Interviewer: The target is an SRPBCC family protein from unclassified Gemmatimonadota: MDGGEPGDPRLTARRRRATLPPPMRPVSHTVIHPVAAPIERVFAVLTDPARIAQWLPGCGGVESPVPLRKGVRFKARFGNRETEFEVVDFAPPTAFGLVERGERNGWKTLFRLDETAGSTAVTVRDVWAPRSVLAWLRGRLREKRQVESQLEAILANVRKLLAP

The starting nanobody is: QVQLVESGGGLVQPGGSLRLSCAASGFTLSRYTMSWVRQAPGEGFEWVSSISSSGVTYDGDSAKGRFTTSRDDAKNTLYLQMSNLQPEDTGVYYCATRASAWFDSESDSWGQGTQVTVSS

Backbone model:
Amino acid sequence: MDGGEPGDPRLTARRRRATLPPPMRPVSHTVIHPVAAPIERVFAVLTDPARIAQWLPGCGGVESPVPLRKGVRFKARFGNRETEFEVVDFAPPTAFGLVERGERNGWKTLFRLDETAGSTAVTVRDVWAPRSVLAWLRGRLREKRQVESQLEAILANVRKLLAP
Amino acid sequence: QVQLVESGGGLVQPGGSLRLSCAASGFTLSRYTMSWVRQAPGEGFEWVSSISSSGVTYDGDSAKGRFTTSRDDAKNTLYLQMSNLQPEDTGVYYCATRASAWFDSESDSWGQGTQVTVSS
């Protein structure tokens, strides 16, 4: 890694942050945890429609007539509600991403998997691009702790499913 | 220092074949999942294929049946054998330690790419 880069990146980042209005930026939260399993097994658990209800909090079941891949839409049950998801990122065994379909820009849940000495580092990130300032404020004020708690629960469930 | 250097691109006619290489230095590539991605002019990145550290390969829709990913651990080199190339396969091909069709973090390692042009 060469530290001789022209210009100070911190100055560049500070100027950009000062000039960009917060309401139009995406809201994101990220959690990273190791999982004691090979990357192939972790990816298979995350992307198997029969297994999604075991790791996705509040999900009672998933119906997909086809294996998941980019562009596939599937339905998931949350109590008495049915939600449709679309696979928006699919690069086995390292990347899997979903977006909730609906009237608003839905939340994207993005997984990245990295091999680490026989284990897998799993990164899960929620991203939301609100359509209005009011929706953005509602998302930021209400959701930070809830979103982080949900992402932690996802990874805890994945770790349990793949525990030796 | 970590480097990935792609090579083997060029101009081919439809139906032709090319073998792309990705030479890695500064790390042992067989310890990581390696991927091929491509970018056509004016478009985003498209995942092509991956090979895990255990040697399991994964093919995207564009690669299935036509492209084969392999690696030579002694040479620390990743390969993409492409056959039956069509104009839609034109683009810059990259090897990466991780592949996502999304804008990723700065932690990804990518080569500089090699141009493949399929044209009469």
């Amino acid at each position: 890694m060469d530290g001789g880069e022209p210009g100070d990146p911190r100055l560049t980042a500070r100027r950009r942050r000062a000039t960009l209005p917060p309401p139009m930026r995406p809201v994101s939260h990220t959690v990273i945890h190791p999982v004691a399993a090979p990357i192939e097994r972790v990816f298979a658990v995350l992307t198997d429609p029969a297994r999604i209800a075991q790791w996705l909090p509040g999900c009672g079941g998933v119906e997909s007539p086809v294996p998941l891949r980019k562009g596939v839409r599937f339905k998931a049950r949350f109590g008495n509600r049915e939600t449709e998801f679309e696979v928006v990122d699919f690069a086995p065994p390292t990347a899997f991403g979903l977006v909730e379909r609906g009237e608003r820009n839905g939340w994207k849940t993005l997984f990245r998997l990295d091999e680490t000495a026989g284990s897998t580092a799993v990164t899960v990130r929620d991203v939301w691009a609100p359509r209005s300032v009011l929706a953005w404020l509602r998302g930021r004020l209400r959701e930070k702790r809830q979103v982080e708690s949900q992402l932690e629960a996802i990874l805890a469930n994945v770790r349990k499913l793949l525990a030796p | 220092q970590v480097q990935l250097v792609e090579s083997g691109g060029g101009l081919v006619q439809p139906g032709g074949s090319l073998r792309l290489s990705c030479a890695a230095s500064g790390f042992t590539l067989s310890r990581y999942t390696m991927s091929w991605v491509r970018q056509a002019p004016g478009e985003g990145f498209e995942w092509v294929s991956s090979i895990s550290s255990s040697g399991v390969t994964y093919d995207g829709d564009s690669a299935k049946g036509r492209f084969t990913t392999s690696r030579d651990d002694a040479k620390n080199t990743l390969y993409l054998q492409m056959s039956n190339l069509q104009p839609e396969d034109t683009g810059v091909y990259y090897c990466a330690t991780r592949a996502s069709a999304w804008f990723d973090s700065e932690s990804d390692s990518w080569g500089q790419g090699t141009q493949v042009t399929v044209s009469s």

Where do they meet?

Designer: Mainly on the target's strands and its Pro92–Pro93 loop, with helical Glu40 alongside. Numbering is sequential, not an antibody scheme. The binder's CDR1 reaches target Glu115, CDR2 meets Glu40, Glu115 and the prolines, and CDR3 lies across the strands. Every structure and binding outcome here is computed, not measured.

Interviewer: What does D104G/S105F/D108P do in CDR3?

Designer: Computed binding goes down sharply. Binder Ser105 and Asp108 originally graze target Arg112, while Asp104 has no consistent partner. The variant has no reliable placement, perhaps because glycine and proline alter the loop's shape.

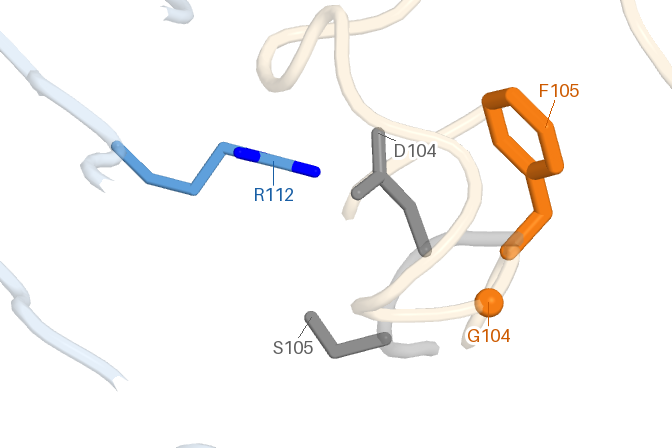
D104G and S105F near target Arg112, with old side chains gray, new ones orange and target residues blue. These views use one predicted model apiece and draw its polar contacts as dashes; only those that persist from model to model count as bonds in the text.

Interviewer: And Y32F/D108G?

Designer: Computed binding goes up, making this the working design. In CDR1, Phe32 brushes target Glu115 as tyrosine did, while Gly108 gives up a marginal contact with target Arg112. The binder shifts, and its Trp102 leaves target Val88. These contacts don't explain the gain.

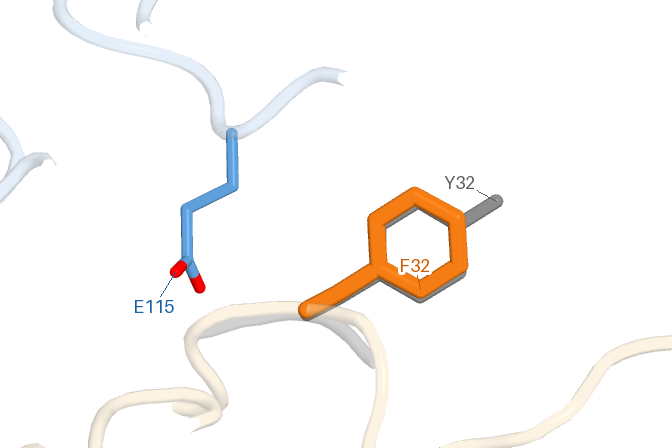
Y32F beside target Glu115.

Interviewer: What about S54D in CDR2?

Designer: Computed binding falls steeply. Binder Ser54 hydrogen-bonds to target Glu40, and with aspartate no dependable complex emerges. Putting one negative charge beside another is the likely problem.

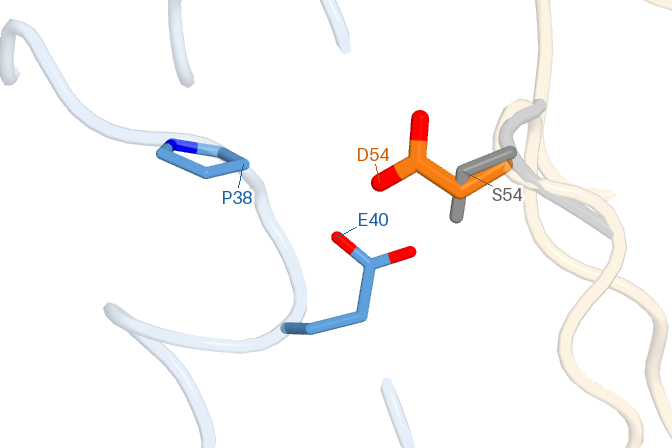
S54D overlaid on the earlier pose, with target Pro38 and Glu40.

Interviewer: How does V56I/S100K fare?

Designer: Computed binding drops a long way. Binder Val56 rests against target Glu40, and Ser100 in CDR3 hydrogen-bonds to target Asp89. Lysine might seem suited to that acid, but the variant cannot be placed reliably. Extra bulk at either position may be responsible.

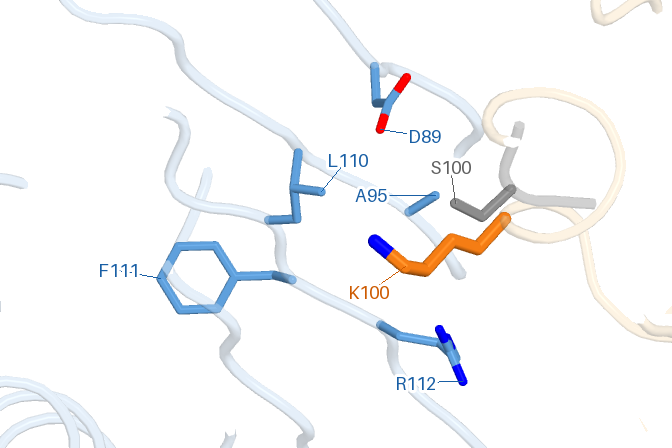
S100K with target Asp89, Ala95, Leu110, Phe111 and Arg112.

Interviewer: What happens with W102Y in CDR3?

Designer: Computed binding rises, and the substitution joins the working design. Tyrosine keeps tryptophan's packing against target Asp89, Lys108 and Leu110 and recovers contact with Val88. The smaller aromatic ring seems to fit this strand surface better.

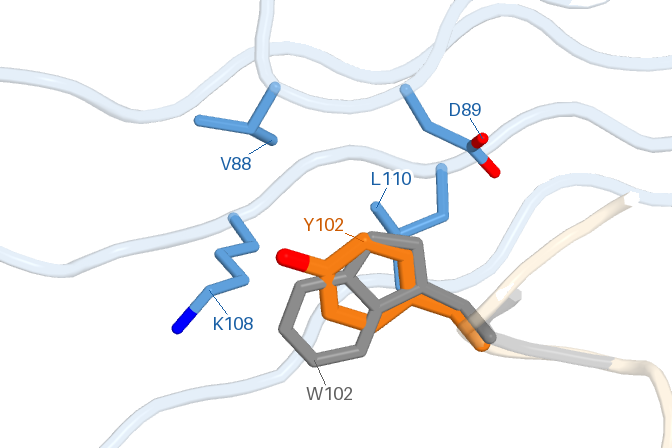
W102Y against target Val88, Asp89, Lys108 and Leu110.

Interviewer: And S52L/V56T in CDR2?

Designer: Computed binding goes down heavily. Binder Leu52 lies against target Ile39, Glu40 and Pro93, but sacrifices serine's hydrogen bond to Glu40. That glutamate also loses its packing with binder position 56 and its bond to binder Ser54. A new backbone hydrogen bond from binder Tyr102 to target Arg125 apparently cannot compensate.

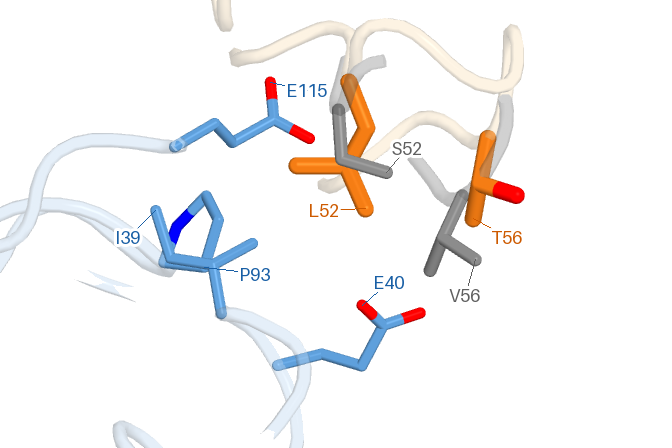
S52L/V56T with target Ile39, Glu40, Pro93 and Glu115.

Interviewer: What about S52L alone?

Designer: Computed binding again falls sharply. Leucine trades the hydrogen bond to target Glu40 for packing against Glu115, and binder Thr33 loses its hold on target Pro93 and Glu115. Binder Ser54 and Phe45 gain hydrogen bonds to target Glu115 and Lys70, respectively. Even so, leucine alone suffices for the loss, probably by disrupting the polar network.

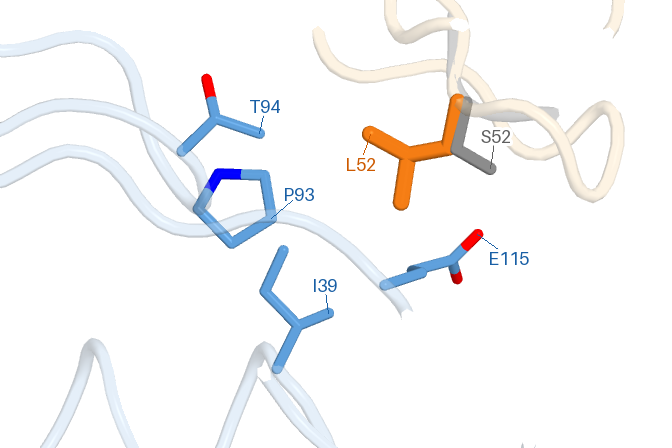
S52L with target Ile39, Pro93, Thr94 and Glu115, the old binder overlaid on the new pose.

Interviewer: What does S50N do in CDR2?

Designer: It sends computed binding far down. Binder Ser50 hydrogen-bonds to the backbone of target Pro92. Asparagine keeps that bond and adds others to target Thr94 and the Ala91 backbone. Binder Arg98 gains packing with target Asp114, but binder Val56 leaves Glu40. The longer side chain may unseat CDR2 despite the added bonds.

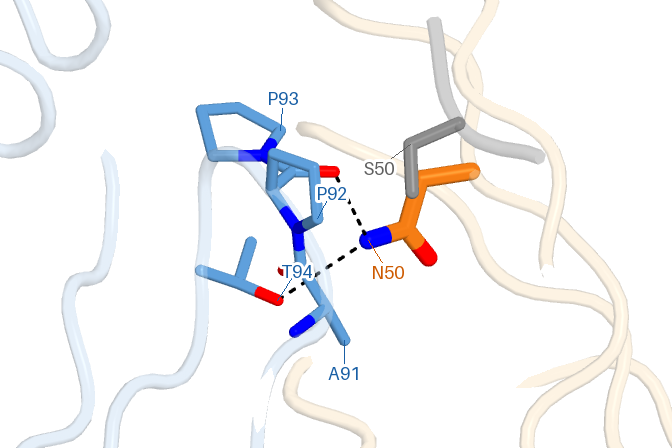
S50N beside target Ala91, Pro92, Pro93 and Thr94.

Interviewer: And S50N/E106D?

Designer: Computed binding is much lower than the working design's. Binder Asn50 makes those same bonds and presses against target Pro92, the pose moves, and binder Val56 again leaves Glu40. In CDR3, shortening Glu106 removes its salt bridge to target Arg125, though S50N alone could account for the drop.

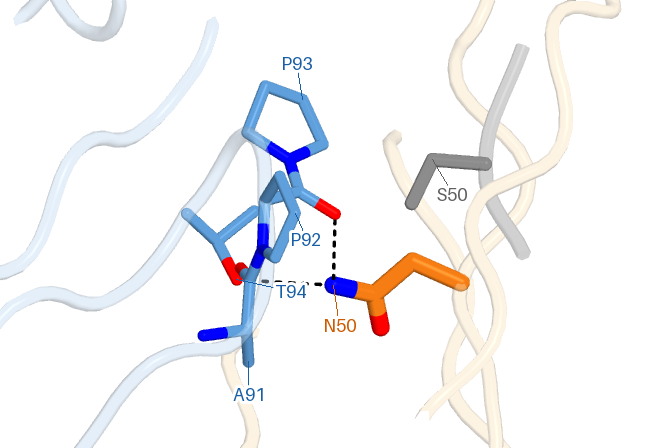
S50N in this double variant, with target Ala91 through Thr94.

Interviewer: How about Y58H in CDR2?

Designer: Computed binding plunges. Binder Tyr58 covers target Pro92 and Pro93, whereas histidine yields no trustworthy pose. Aromatic faces pair well with proline, and a smaller, more polar ring probably serves less well.

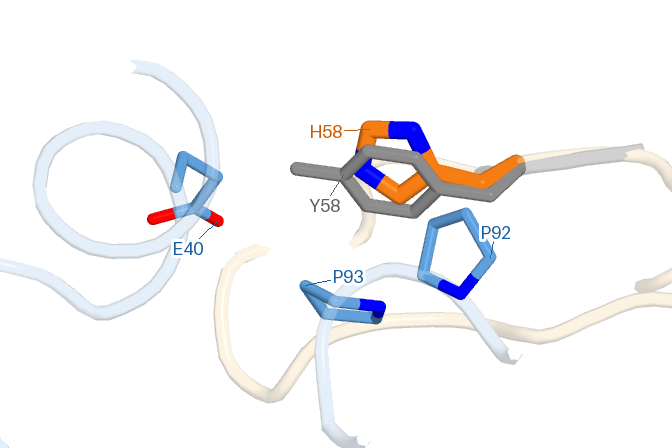
Y58H overlaid on the earlier pose, with target Glu40, Pro92 and Pro93.

Interviewer: What comes of S50N/T97P/E106D?

Designer: A large fall in computed binding. Binder Asn50 bonds to the backbone of target Ala91 and Pro92, CDR3 position 97 still has no regular partner, and position 106 switches its salt bridge from target Arg125 to Arg112. As the binder shifts, its Arg98 meets target Thr94, but its Thr33 leaves Pro93 and its Val56 leaves Glu40. That Val56 loss recurs in every Asn50 design.

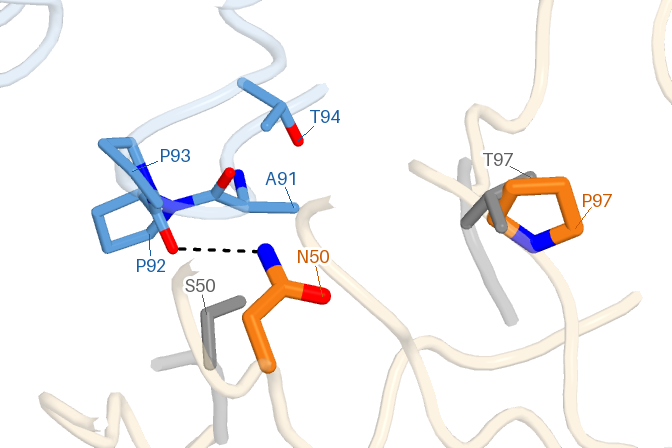
S50N and T97P with target Ala91 through Thr94.

Interviewer: And F32P/Y58M/S100L?

Designer: Computed binding goes down steeply, with no convincing placement. The binder loses the ring covering the target's prolines and the hydroxyl bonding to its Asp89, while Pro32 may distort CDR1. Their effects can't be separated.

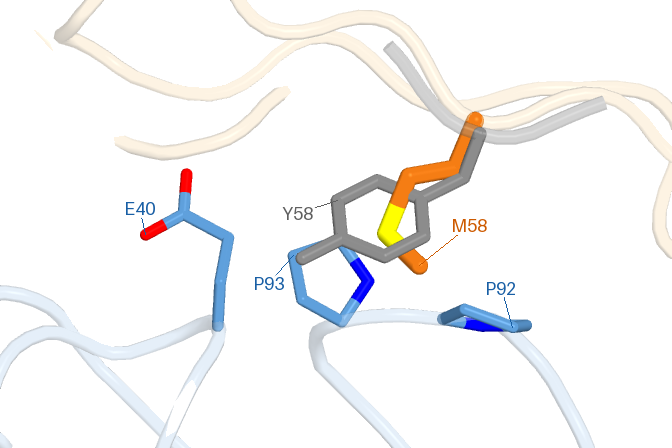
Y58M with target Glu40, Pro92 and Pro93.

Interviewer: What about F32S?

Designer: Computed binding holds about level, and the working design keeps Phe32. Both side chains only skim target Glu115, suggesting that a ring is unnecessary here.

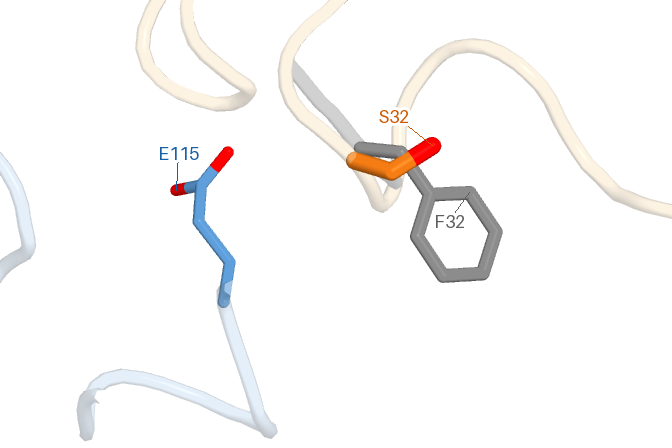
F32S beside target Glu115.

Interviewer: How does V56T/Y102W do?

Designer: Computed binding drops greatly, and the pose becomes uncertain. Threonine adds polarity where binder Val56 leans on target Glu40, and tryptophan reverses the earlier favorable substitution against the target's strands. Both may contribute.

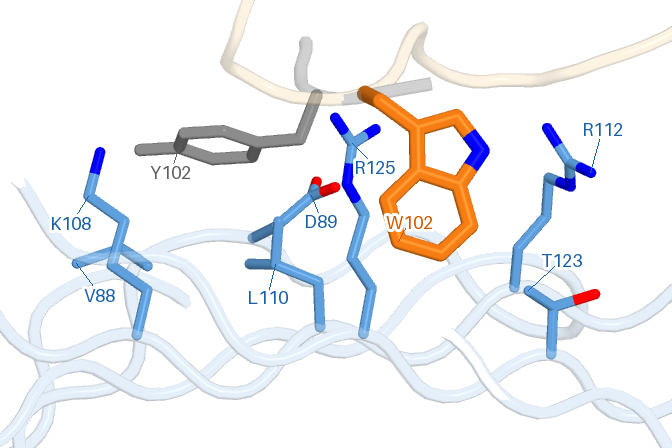
Y102W with target Val88, Asp89, Lys108, Leu110 and nearby strand residues.

Interviewer: And S53K/Y58R/R98F?

Designer: Computed binding sinks far below the working design's, with no credible complex. Binder Ser53 normally hydrogen-bonds to target Glu115, Tyr58 covers the prolines, and Arg98 forms a salt bridge with target Asp114. Phenylalanine removes a like charge near target Arg112 but cannot make that bridge. Any of these substitutions could be costly.

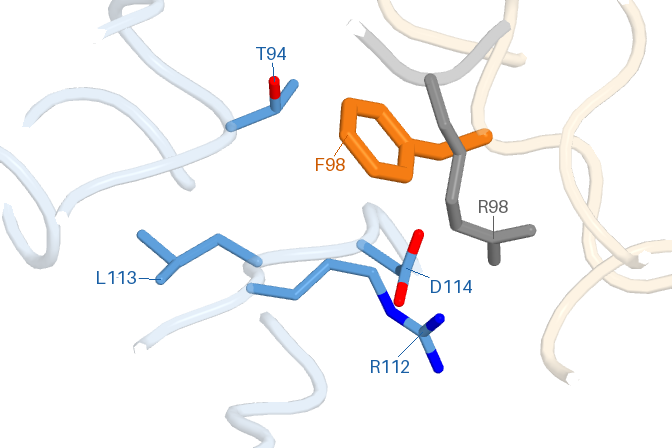
R98F overlaid on the earlier pose, with target Thr94, Arg112, Leu113 and Asp114.

Interviewer: What does R31H/T33Y/Y102N give?

Designer: Much lower computed binding and no settled pose. In CDR1, Arg31 only grazes target Glu115, but Thr33 hydrogen-bonds to it and nestles against Pro93 and Thr94. Tyrosine may crowd that spot, while binder Asn102 lacks a ring to cover the strands.

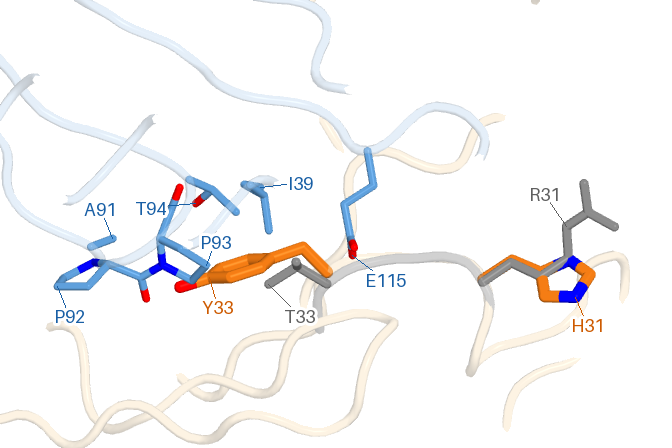
T33Y and R31H overlaid on the earlier pose, with target residues including Pro93, Thr94 and Glu115.

Interviewer: And S52Y?

Designer: Computed binding goes down sharply, leaving no reliable pose. Tyrosine has a hydroxyl, but probably holds it too far out to replace serine's bond to target Glu40. As with leucine, size seems to matter.

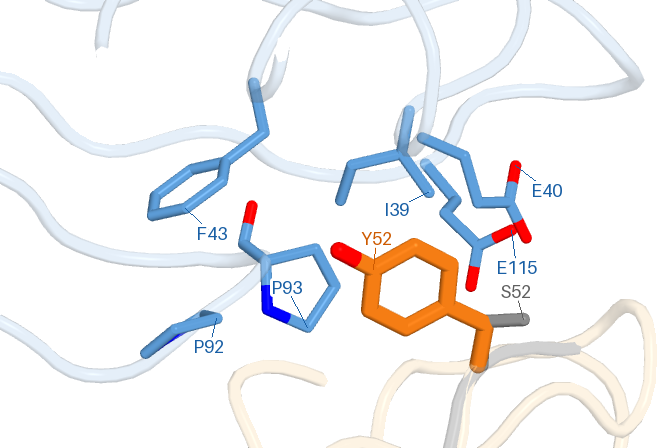
S52Y overlaid on the earlier pose, with target residues including Ile39, Glu40 and Phe43.

Interviewer: What about S105D/E106D/S107L in CDR3?

Designer: Computed binding goes up, and this becomes the working design. Binder position 105, previously unengaged, takes over the salt bridge to target Arg125, while Asp106 pairs with target Arg112. Binder Leu107 loses serine's faint contact with Arg112. Matching both arginines plausibly explains the gain, though no substitution is isolated.

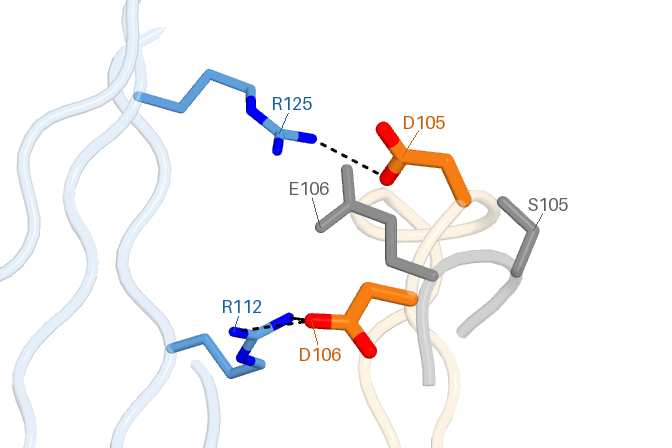
E106D and S105D with target Arg112 and Arg125.

Interviewer: Which design is best overall?

Designer: The one carrying Y32F/W102Y/S105D/E106D/S107L/D108G, with computed binding far above the start and a confidently modelled interface: QVQLVESGGGLVQPGGSLRLSCAASGFTLSRFTMSWVRQAPGEGFEWVSSISSSGVTYDGDSAKGRFTTSRDDAKNTLYLQMSNLQPEDTGVYYCATRASAYFDDDLGSWGQGTQVTVSS

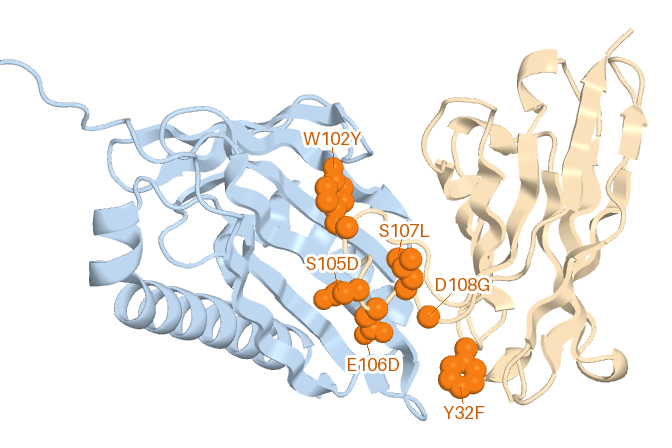
The final complex, with the target pale blue, the binder pale orange and side chains that differ from the start as orange spheres.

Interviewer: What does this target want from a binder?

Designer: The predictions favor small hydroxyl-bearing residues facing its acids and exposed backbone: binder Ser52 and Ser54 at target Glu40, Thr33 and Ser53 at Glu115, Ser100 at Asp89, and Ser50 at Pro92.

For packing, they favor binder Tyr58 and framework Trp47 over the target's proline loop, Val56 against target Glu40, and Tyr102 and Phe103 on the strands around target Leu110. Complementary charges complete the interface, with binder Asp61, Arg98, Asp105 and Asp106 meeting target Arg69, Asp114, Arg125 and Arg112, respectively.

Binder position 32 tolerates serine, but the predictions argue against enlarging Ser50 or Ser52, putting an acid at 54, or replacing Tyr58. Added contacts can come with lower computed binding when existing ones are displaced.